# Side-chain swaps in a minibinder against a Lactobacillaceae imine deaminase

A lysine projects from a helix of the reactive intermediate/imine deaminase from Lactobacillaceae, its charged tip and long hydrocarbon stem lying between two hydrophobic patches. A 94-residue helical minibinder is modelled across this site. All structures are predictions, and every binding outcome is computed from them rather than measured.

Target sequence: MKKEIISTQNAPAAVGPYSQAVKLGNFLFCSGQVGIDPQNEKLVSGGIIAETKQIFKNIKSILIASGFITEEITKVNIYMTDIKAFQSVNEIYSLFFKNIDKLPVRSTVEISALPLGASIEIEITAIKCDNKD

Starting binder sequence: SALVRRLIREYPGWLRAYRARRARNGNLGLTEDEAEETDYLLDDIAVLLRRKLAAKRGRMSDEEIVAAFRRYLPMLAGMSLDDIRAFHKELVRQ

In silico complex, binder last:
């Protein structure tokens, strides 16, 4: 089983000692995403709603680059600076998973701070399971 | 299955054309949420079709693919969000 580093220009660049994602066979381990626009490398304006929408665009770009689909997301960790915003985040989350039958496990916590003054960070793990064909 | 194989080869071009047409034509009547959902599903479909191409490499000649694409283009252009949802689910099951 070979460690493959995932890198795409369609998600925020890794600006430190980490990878956007690491693929190990059927396993995909992704760095947490904040609402950075990969085109200008800046946190999007508009607060937690705009940040969450950008996060899911970044996650989708990582999935595409790694050859994974949304159904294969197995675990989601959500880190927020203000848990009272959870309902707004959950609406965007629900849209992302709307046509997905087998939903991932999920944990959501409030934390003191995130990089760049971000309001939210989302980390996923994806696994290709059944080989139906 | 023949439809699926033909879509595999032509999907990237179709996707680019579809998104350009949607942008020019008021999201083709889709709400912002529906357009966003459509994009998520179409991106998954792209990955799924690439997987099937990798698994079925060499089963169709280039001439067969070109002929099939010309035949199925109108159907692709006419897919509704409900059609895209159903196609996504079918590909995930396979």
């Amino acid at each position: 089983m070979k460690k493959e580093i995932i890198s795409t220009q369609n998600a925020p660049a890794a600006v430190g000692p980490y990878s956007q994602a690491v693929k190990l066979g059927n396993f995909l381990f992704c760095s947490g995403q904040v609402g950075i626009d990969p085109q200008n490398e800046k946190l999007v304006s508009g607060g937690i709603i705009a940040e969450t929408k950008q996060i899911f665009k970044n996650i989708k770009s990582i999935l595409i680059a790694s050859g994974f689909i949304t159904e294969e997301i197995t675990k989601v960790n959500i880190y927020m600076t203000d848990i009272k915003a959870f309902q707004s985040v959950n609406e965007i989350y629900s849209l992302f998973f709307k046509n997905i039958d087998k939903l991932p496990v999920r944990s959501t916590v409030e934390i003191s701070a995130l990089p760049l003054g971000a309001s939210i960070e989302i980390e996923i793990t994806a696994i290709k399971c059944d080989n139906k064909d | 299955s023949a439809l699926v194989r033909r879509l595999i080869r032509e999907y990237p071009g179709w996707l680019r054309a579809y998104r350009a047409r949607r942008a020019r034509n008021g999201n083709l009547g889709l709400t912002e949420d529906e357009a966003e959902e459509t994009d998520y599903l179409l991106d998954d479909i792209a990955v799924l079709l690439r997987r099937k191409l990798a698994a079925k490499r060499g089963r169709m000649s280039d001439e067969e693919i070109v002929a099939a694409f010309r035949r199925y283009l109108p159907m692709l252009a006419g897919m509704s969000l409900d059609d895209i949802r159903a196609f996504h689910k079918e590909l995930v099951r396979q």

The lysine is target K60, flanked by L95 and F96 on one side and I64 and I69 on the other. Binder helix 2 supplies most of the starting contacts, and helix 4 reaches target E71 and N99. Each mutant is built on the running best, initially the starting design. All swaps are in the binder.

## E37L

Binder E37, in helix 2, rests against target K98. Judged against the running best, the E37L mutant's predicted hold on the target is firmer. L37 keeps that contact, and binder R85 gains a hydrogen bond to target N99. Leucine may suit the hydrocarbon stem of the lysine, although the benefit could also come through R85. This mutant becomes the running best.

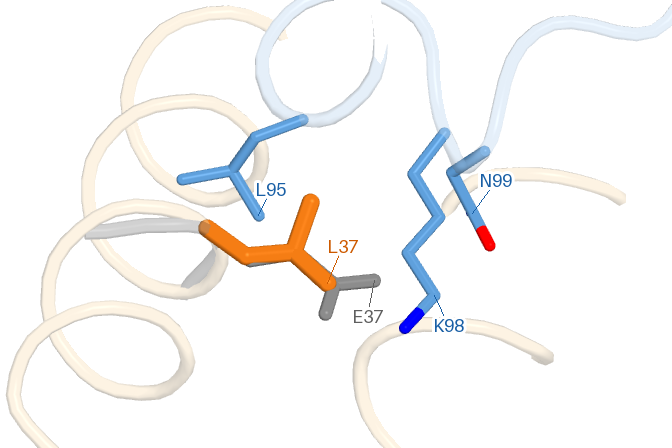
E37L is shown near target L95, K98 and N99, with the old side chain gray, the new one orange and target residues blue. These views use one predicted model apiece and draw its polar contacts as dashes; the text follows the consensus of the predictions, so the two can differ.

## N25Q+L37E+A86R

Binder L37 lies against target K98, while loop residue N25 and helix 4 residue A86 make no steady target contact. With these swaps included, the binder is expected to underperform the running best. Q25 and R86 remain out of contact. E37 forms a salt bridge with target K98 and a hydrogen bond to N99, but binder R85 loses its hold on that asparagine. The exchange may be unfavorable, though no single swap can be blamed.

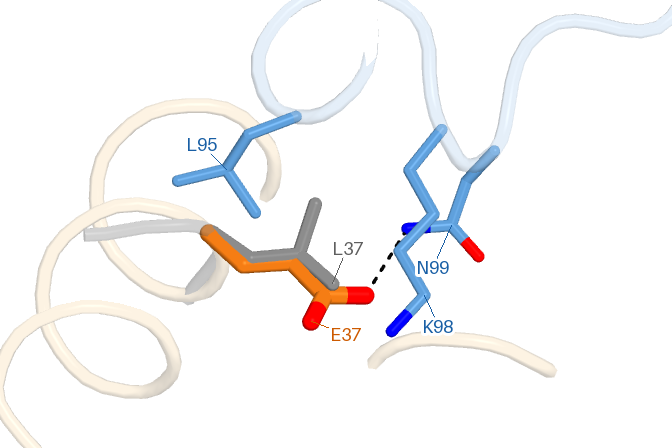
L37E is shown with target L95, K98 and N99.

## A35V

Binder A35 sits in helix 2 without steadily touching the target. After A35V, the binder shows a predicted loss in affinity relative to the running best. Valine makes no contact either, yet binder E36 parts from target L95, and binder D44 no longer nestles against target T70. A β-branched residue is less comfortable in a helix than alanine and may disturb its neighbors.

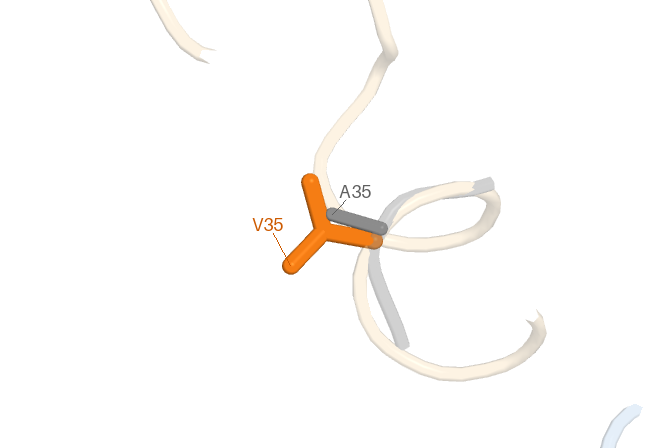
A35V is shown with no target residue close enough to draw.

## P12Y

Binder P12, in helix 1, has no lasting target contact. Against the target, P12Y makes for a worse binder in the prediction. The tyrosine finds no steady partner in this mutant, and the contacts do not explain the loss.

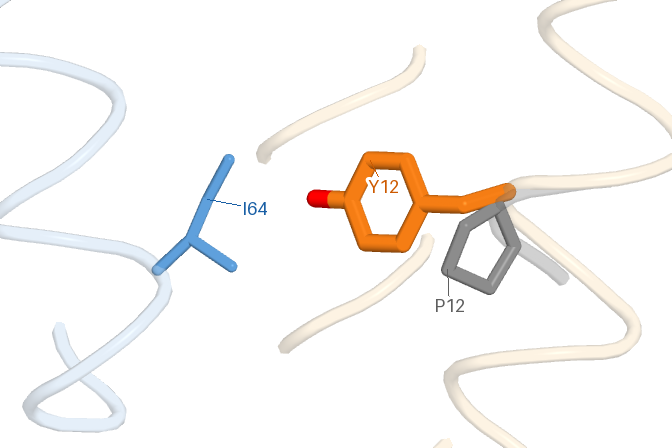
P12Y is shown with target I64.

## E36T

Binder E36, in helix 2, leans on target L95. With E36T in place, the modelled binder appears to fall far below the running best. The prediction cannot place it on the target with confidence, so no contacts can be assigned to T36, and the cause remains unclear. The running best still carries only E37L.

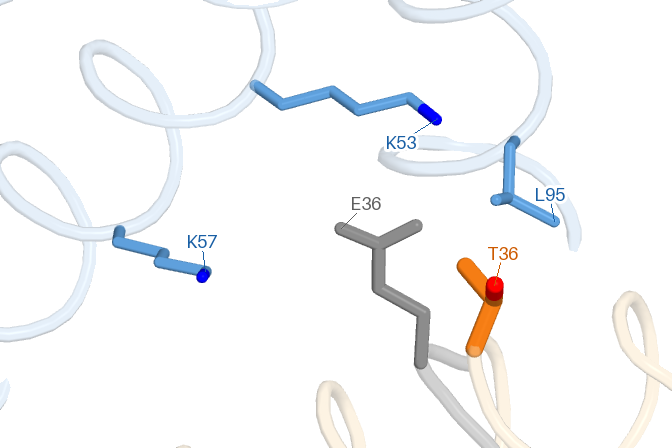
E36T is shown with target K53, K57 and L95, the mutant being laid onto the earlier design's pose.

## L37E+R50I+S61T

Binder L37 touches target K98, R50 in helix 2 hydrogen-bonds to the backbone of target I64, and loop residue S61 has no steady target contact. The model says these swaps greatly strengthen the interface. E37 stays against target K98 and hydrogen-bonds to N99, which binder R85 releases. Neither I50 nor T61 steadily touches the target, but binder I8 now meets target I64, and binder Y40 reaches target L95.

Since L37E merely restores the starting residue, the advance over the starting design lies with R50I, S61T or both. They may let the helices settle more closely onto the hydrophobic patches. This mutant becomes the running best.

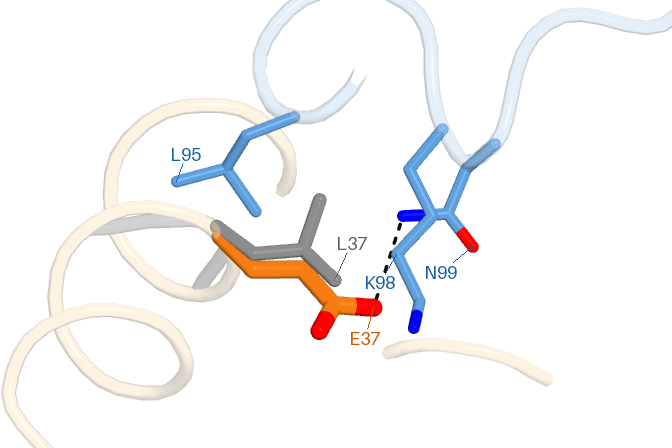
L37E is shown beside target L95, K98 and N99.

## E36Q

Binder E36 still lies against target L95. Judged against the running best, the E36Q mutant's computed hold is neither firmer nor looser. Glutamine preserves the contact, suggesting that it does not depend on a negative charge. The swap is not kept.

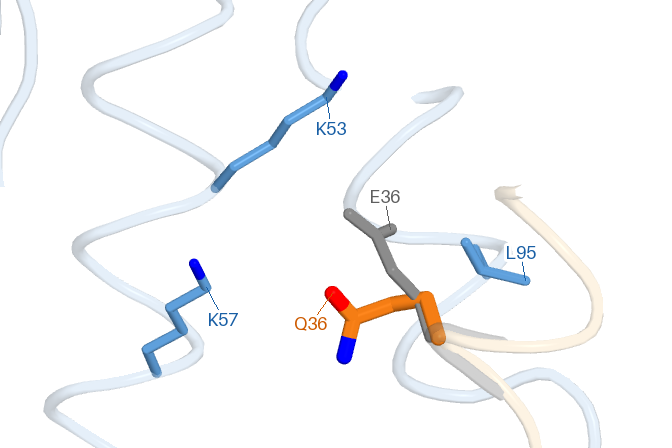
E36Q is shown with target K53, K57 and L95.

## D44S

Binder D44, midway along helix 2, forms a salt bridge with target K60, touches I69 and T70, and hydrogen-bonds to both the backbone and side chain of T70. As long as D44S is included, the binder is predicted to underperform the running best.

S44 keeps the contact with target I69 and hydrogen-bonds to E71 instead. Binder D43 takes over the salt bridge to K60, and binder H88 and V92 engage target E71. However, binder Y40 loses its backbone hydrogen bond to target K60, and binder V47 leaves target I64. The rearranged network apparently cannot replace a carboxylate that holds K60 and T70 at once.

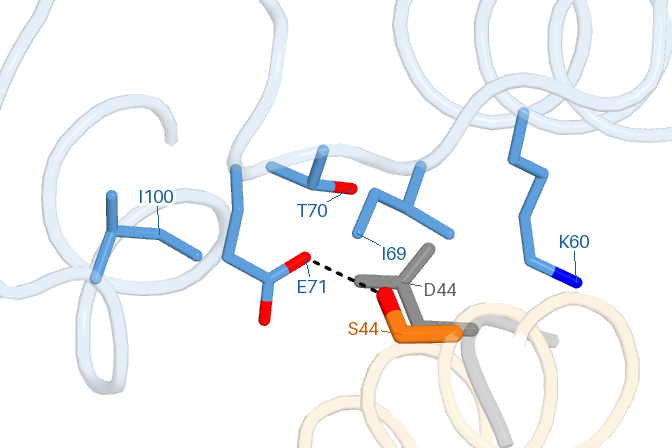
D44S is shown with target K60, I69, T70, E71 and I100.

## Y40M+R85T

Binder Y40, in helix 2, covers target K60, L95 and F96 and makes a backbone hydrogen bond to K60. Binder R85, in helix 4, sits near the like charge of target K98. After Y40M+R85T, the binder shows a computed loss in affinity. M40 retains the tyrosine's contacts, T85 only grazes target N99, and binder V47 loses target I64. Flexible methionine may fill the patch less well than a ring, but its effect is not separated from that of R85T.

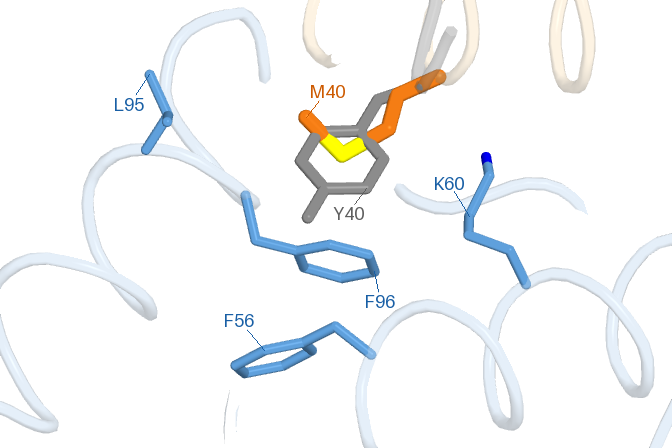
Y40M is shown with target F56, K60, L95 and F96.

## I8V

Binder I8, in helix 1, contacts target I64 and A65. I8V makes for an essentially unchanged binder in the prediction. Valine reaches the same residues, so the extra carbon of isoleucine seems dispensable. The running best keeps I8.

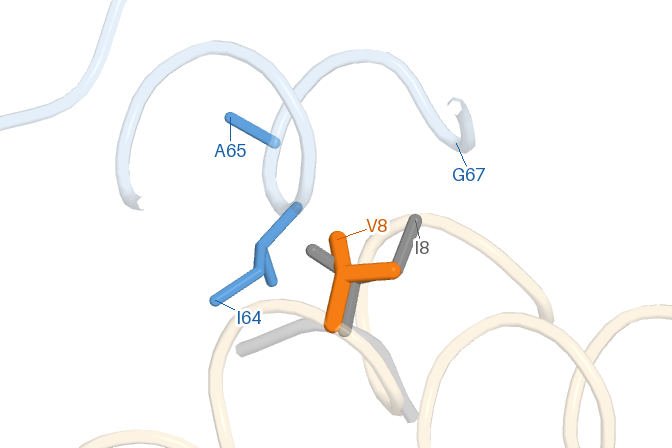
I8V is shown with target I64, A65 and G67.

## A35Q

Binder A35 again has no steady partner on the target. With A35Q in place, the modelled binder appears to match the running best, and the swap is not adopted. Q35 also stays out of contact. Tolerance of helix-friendly glutamine fits the idea that valine's branching caused the earlier loss, although that mutant had a different background.

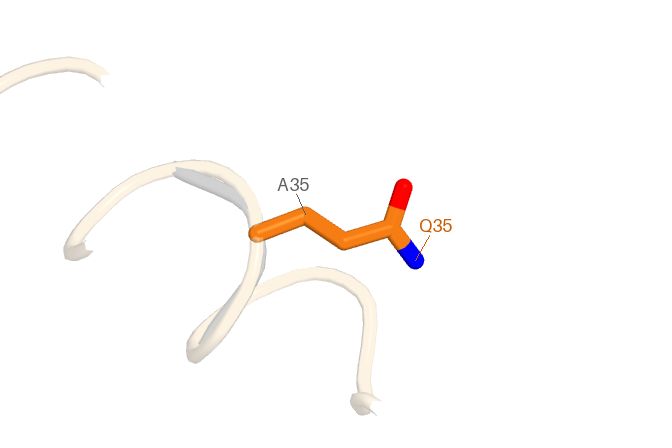
A35Q is shown without target residues, none being near enough to draw.

## Y11F+D44G+V47F

Binder Y11, in helix 1, touches target I64, D44 holds target K60 and T70 and touches I69, and V47 in helix 2 fits against target I64, G67 and I69. The model says this combination severely weakens the interface. No reliable bound arrangement emerges. Glycine removes the carboxylate and may loosen the helix, while phenylalanine may crowd the space at position 47, but the swaps cannot be judged individually.

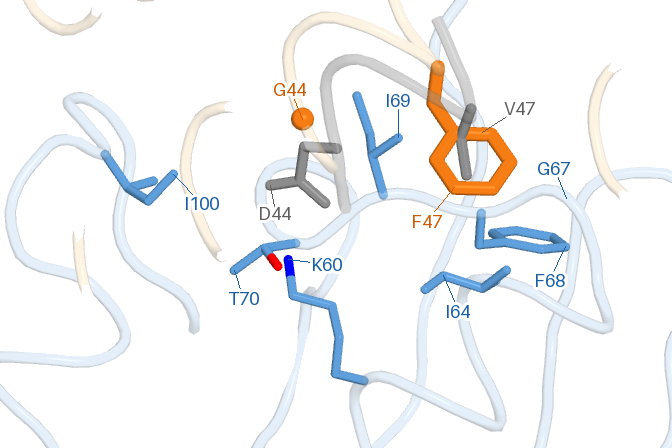
V47F and D44G are shown with target K60, I64, G67, F68, I69, T70 and I100.

## D33M+Y40F+D43I

Along binder helix 2, D33 touches target L95, Y40 spans target K60, L95 and F96, and D43 lies against target K60 and I64. Judged against the running best, the D33M+Y40F+D43I mutant's predicted hold is far looser. M33 and I43 keep their predecessors' contacts, and F40 loses only target L95. That small change hardly explains so large a drop. Removing acidic groups from a helix that faces target lysines may contribute.

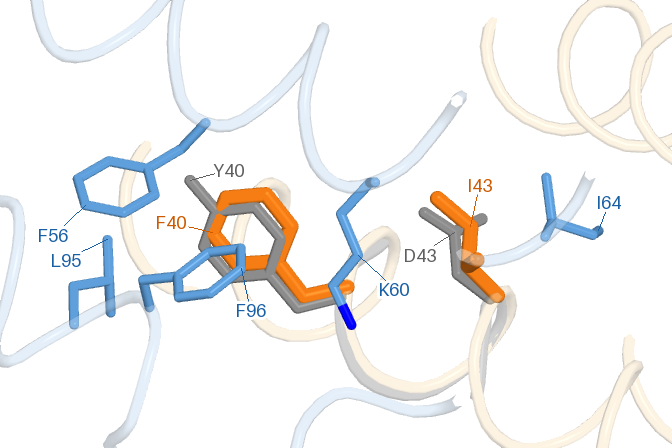
Y40F and D43I are shown with target F56, K60, I64, L95 and F96.

## D44V

Binder D44 links target K60 to T70 and also touches I69. With D44V included, the binder is expected to trail the running best by a wide margin. Of those partners, valine keeps only I69. Binder Y40 loses its backbone hydrogen bond to target K60, and binder D33 leaves target L95. New links from binder R5 to target E4 and binder H88 to target E71 do not compensate. Valine probably fares worse than serine because it puts a nonpolar group among polar partners.

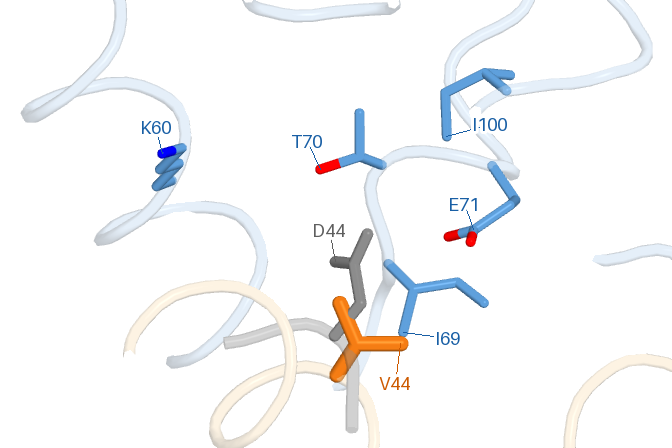
D44V is shown with target K60, I69, T70, E71 and I100.

## V47I

Binder V47 nestles against target I64, G67 and I69. After V47I, the binder shows predicted parity in affinity with the running best. Isoleucine meets the same residues, so the patch seems to accept an extra carbon without rewarding it. V47 is retained.

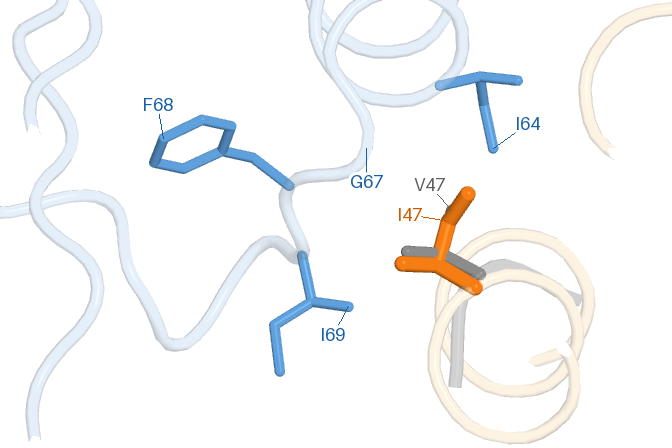
V47I is shown with target I64, G67, F68 and I69.

## R16E+E36Y+H88T

Binder R16 in helix 1 brushes target N10, E36 rests on target L95, and H88 in helix 4 just reaches target N99. Together, these swaps make for a worse binder in the prediction. E16 and T88 have no steady target contacts. Y36 touches target L95, while binder Y40 loses it. The two rings may compete for that leucine, although the other swaps could also be responsible.

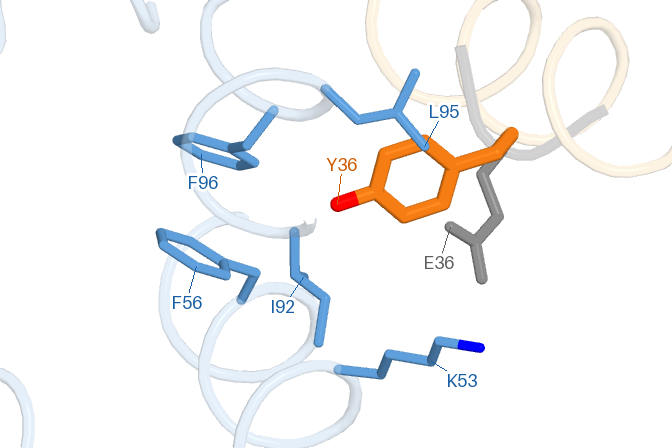
E36Y is shown with target K53, F56, I92, L95 and F96.

## P12Y+E36T

In the running best, binder P12 skims target N10, and E36 contacts target L95. With P12Y+E36T in place, the modelled binder appears to outbind the running best. Y12 lies against target N10 and I64, binder Y11 gives up I64, and T36 maintains the contact with target L95.

Each swap alone was unfavorable on the E37L background. Here, with E37, I50 and T61 present, helix 1 may be positioned so that the new ring can reach the target. Neither swap is tested alone on this background, so the gain belongs to the pair, and both are carried forward.

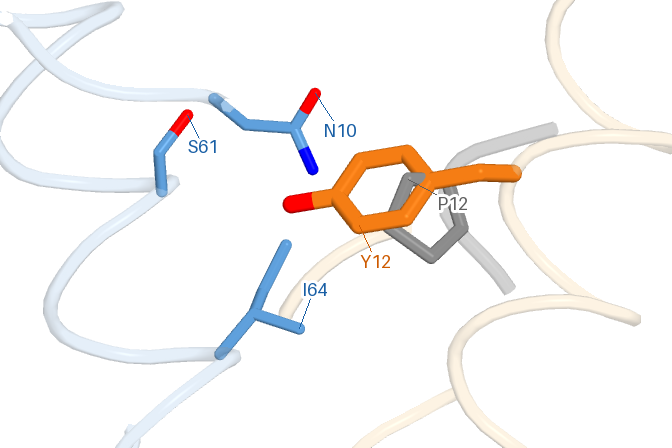
P12Y is shown with target N10, S61 and I64.

## D43E+V47N

Binder D43 touches target K60 and I64, and V47 sits against target I64, G67, F68 and I69. The model says D43E+V47N greatly weakens the interface. E43 keeps the aspartate's contacts. N47 hydrogen-bonds to the backbone of target L63 and F68 and still touches I64 and G67, but loses I69. Binder R51 also stops leaning on target K128. A polar amide probably suits this hydrophobic patch poorly despite its hydrogen bonds, though D43E may share the blame.

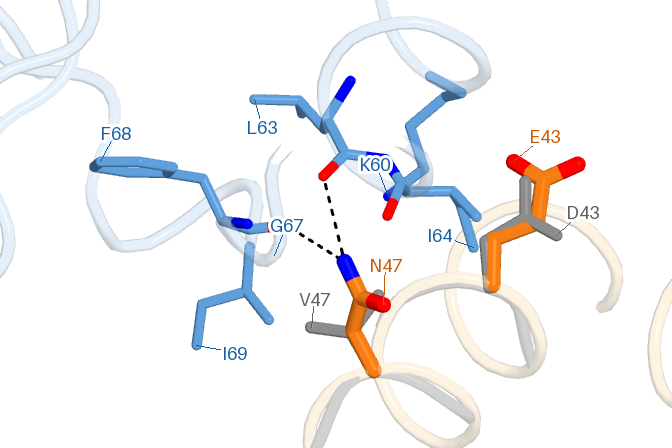
V47N and D43E are shown with target K60, L63, I64, G67, F68 and I69.

## The final design and the site's preferences

The overall best carries P12Y+E36T+R50I+S61T relative to the start. Its interface is modelled with confidence, and it is predicted to bind far better than the starting design.

Final binder sequence: SALVRRLIREYYGWLRAYRARRARNGNLGLTEDEATETDYLLDDIAVLLIRKLAAKRGRMTDEEIVAAFRRYLPMLAGMSLDDIRAFHKELVRQ

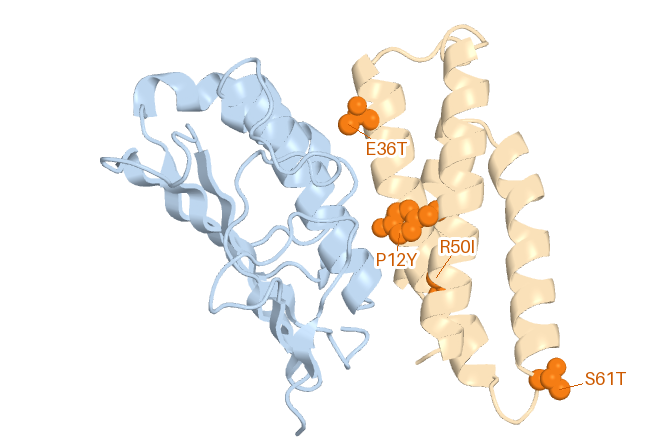
The final complex is shown with the target pale blue, the binder pale orange and side chains that differ from the start as orange spheres.

The predictions favor an aspartate at binder position 44, where it can pair with target K60 and hydrogen-bond to T70. On one side, they favor a compact aliphatic residue, valine or isoleucine, at binder position 47 against target I64, G67 and I69. On the other, they favor keeping binder Y40 across target K60, L95 and F96, and an acid at binder position 43, although these positions were changed only in combinations.

Around this core, target I64 accepts isoleucine or valine at binder position 8 and, in the final background, tyrosine at position 12. Target L95 accommodates glutamate, glutamine or threonine at binder position 36, depending on context. Binder E37 pairs with target K98 and N99, though leucine was favored there in the starting background. Binder L41, L48, R51 and V92 complete the rim but were never varied. The largest predicted gain comes with binder I50 and T61, which seem to act indirectly.

The predictions argue against removing the carboxylate at binder position 44 and against valine at position 35. Less certainly, they disfavor bulky or polar residues at position 47 and a large ring at position 36. Swaps at the edge of the interface are best reassessed whenever the rest of the binder changes.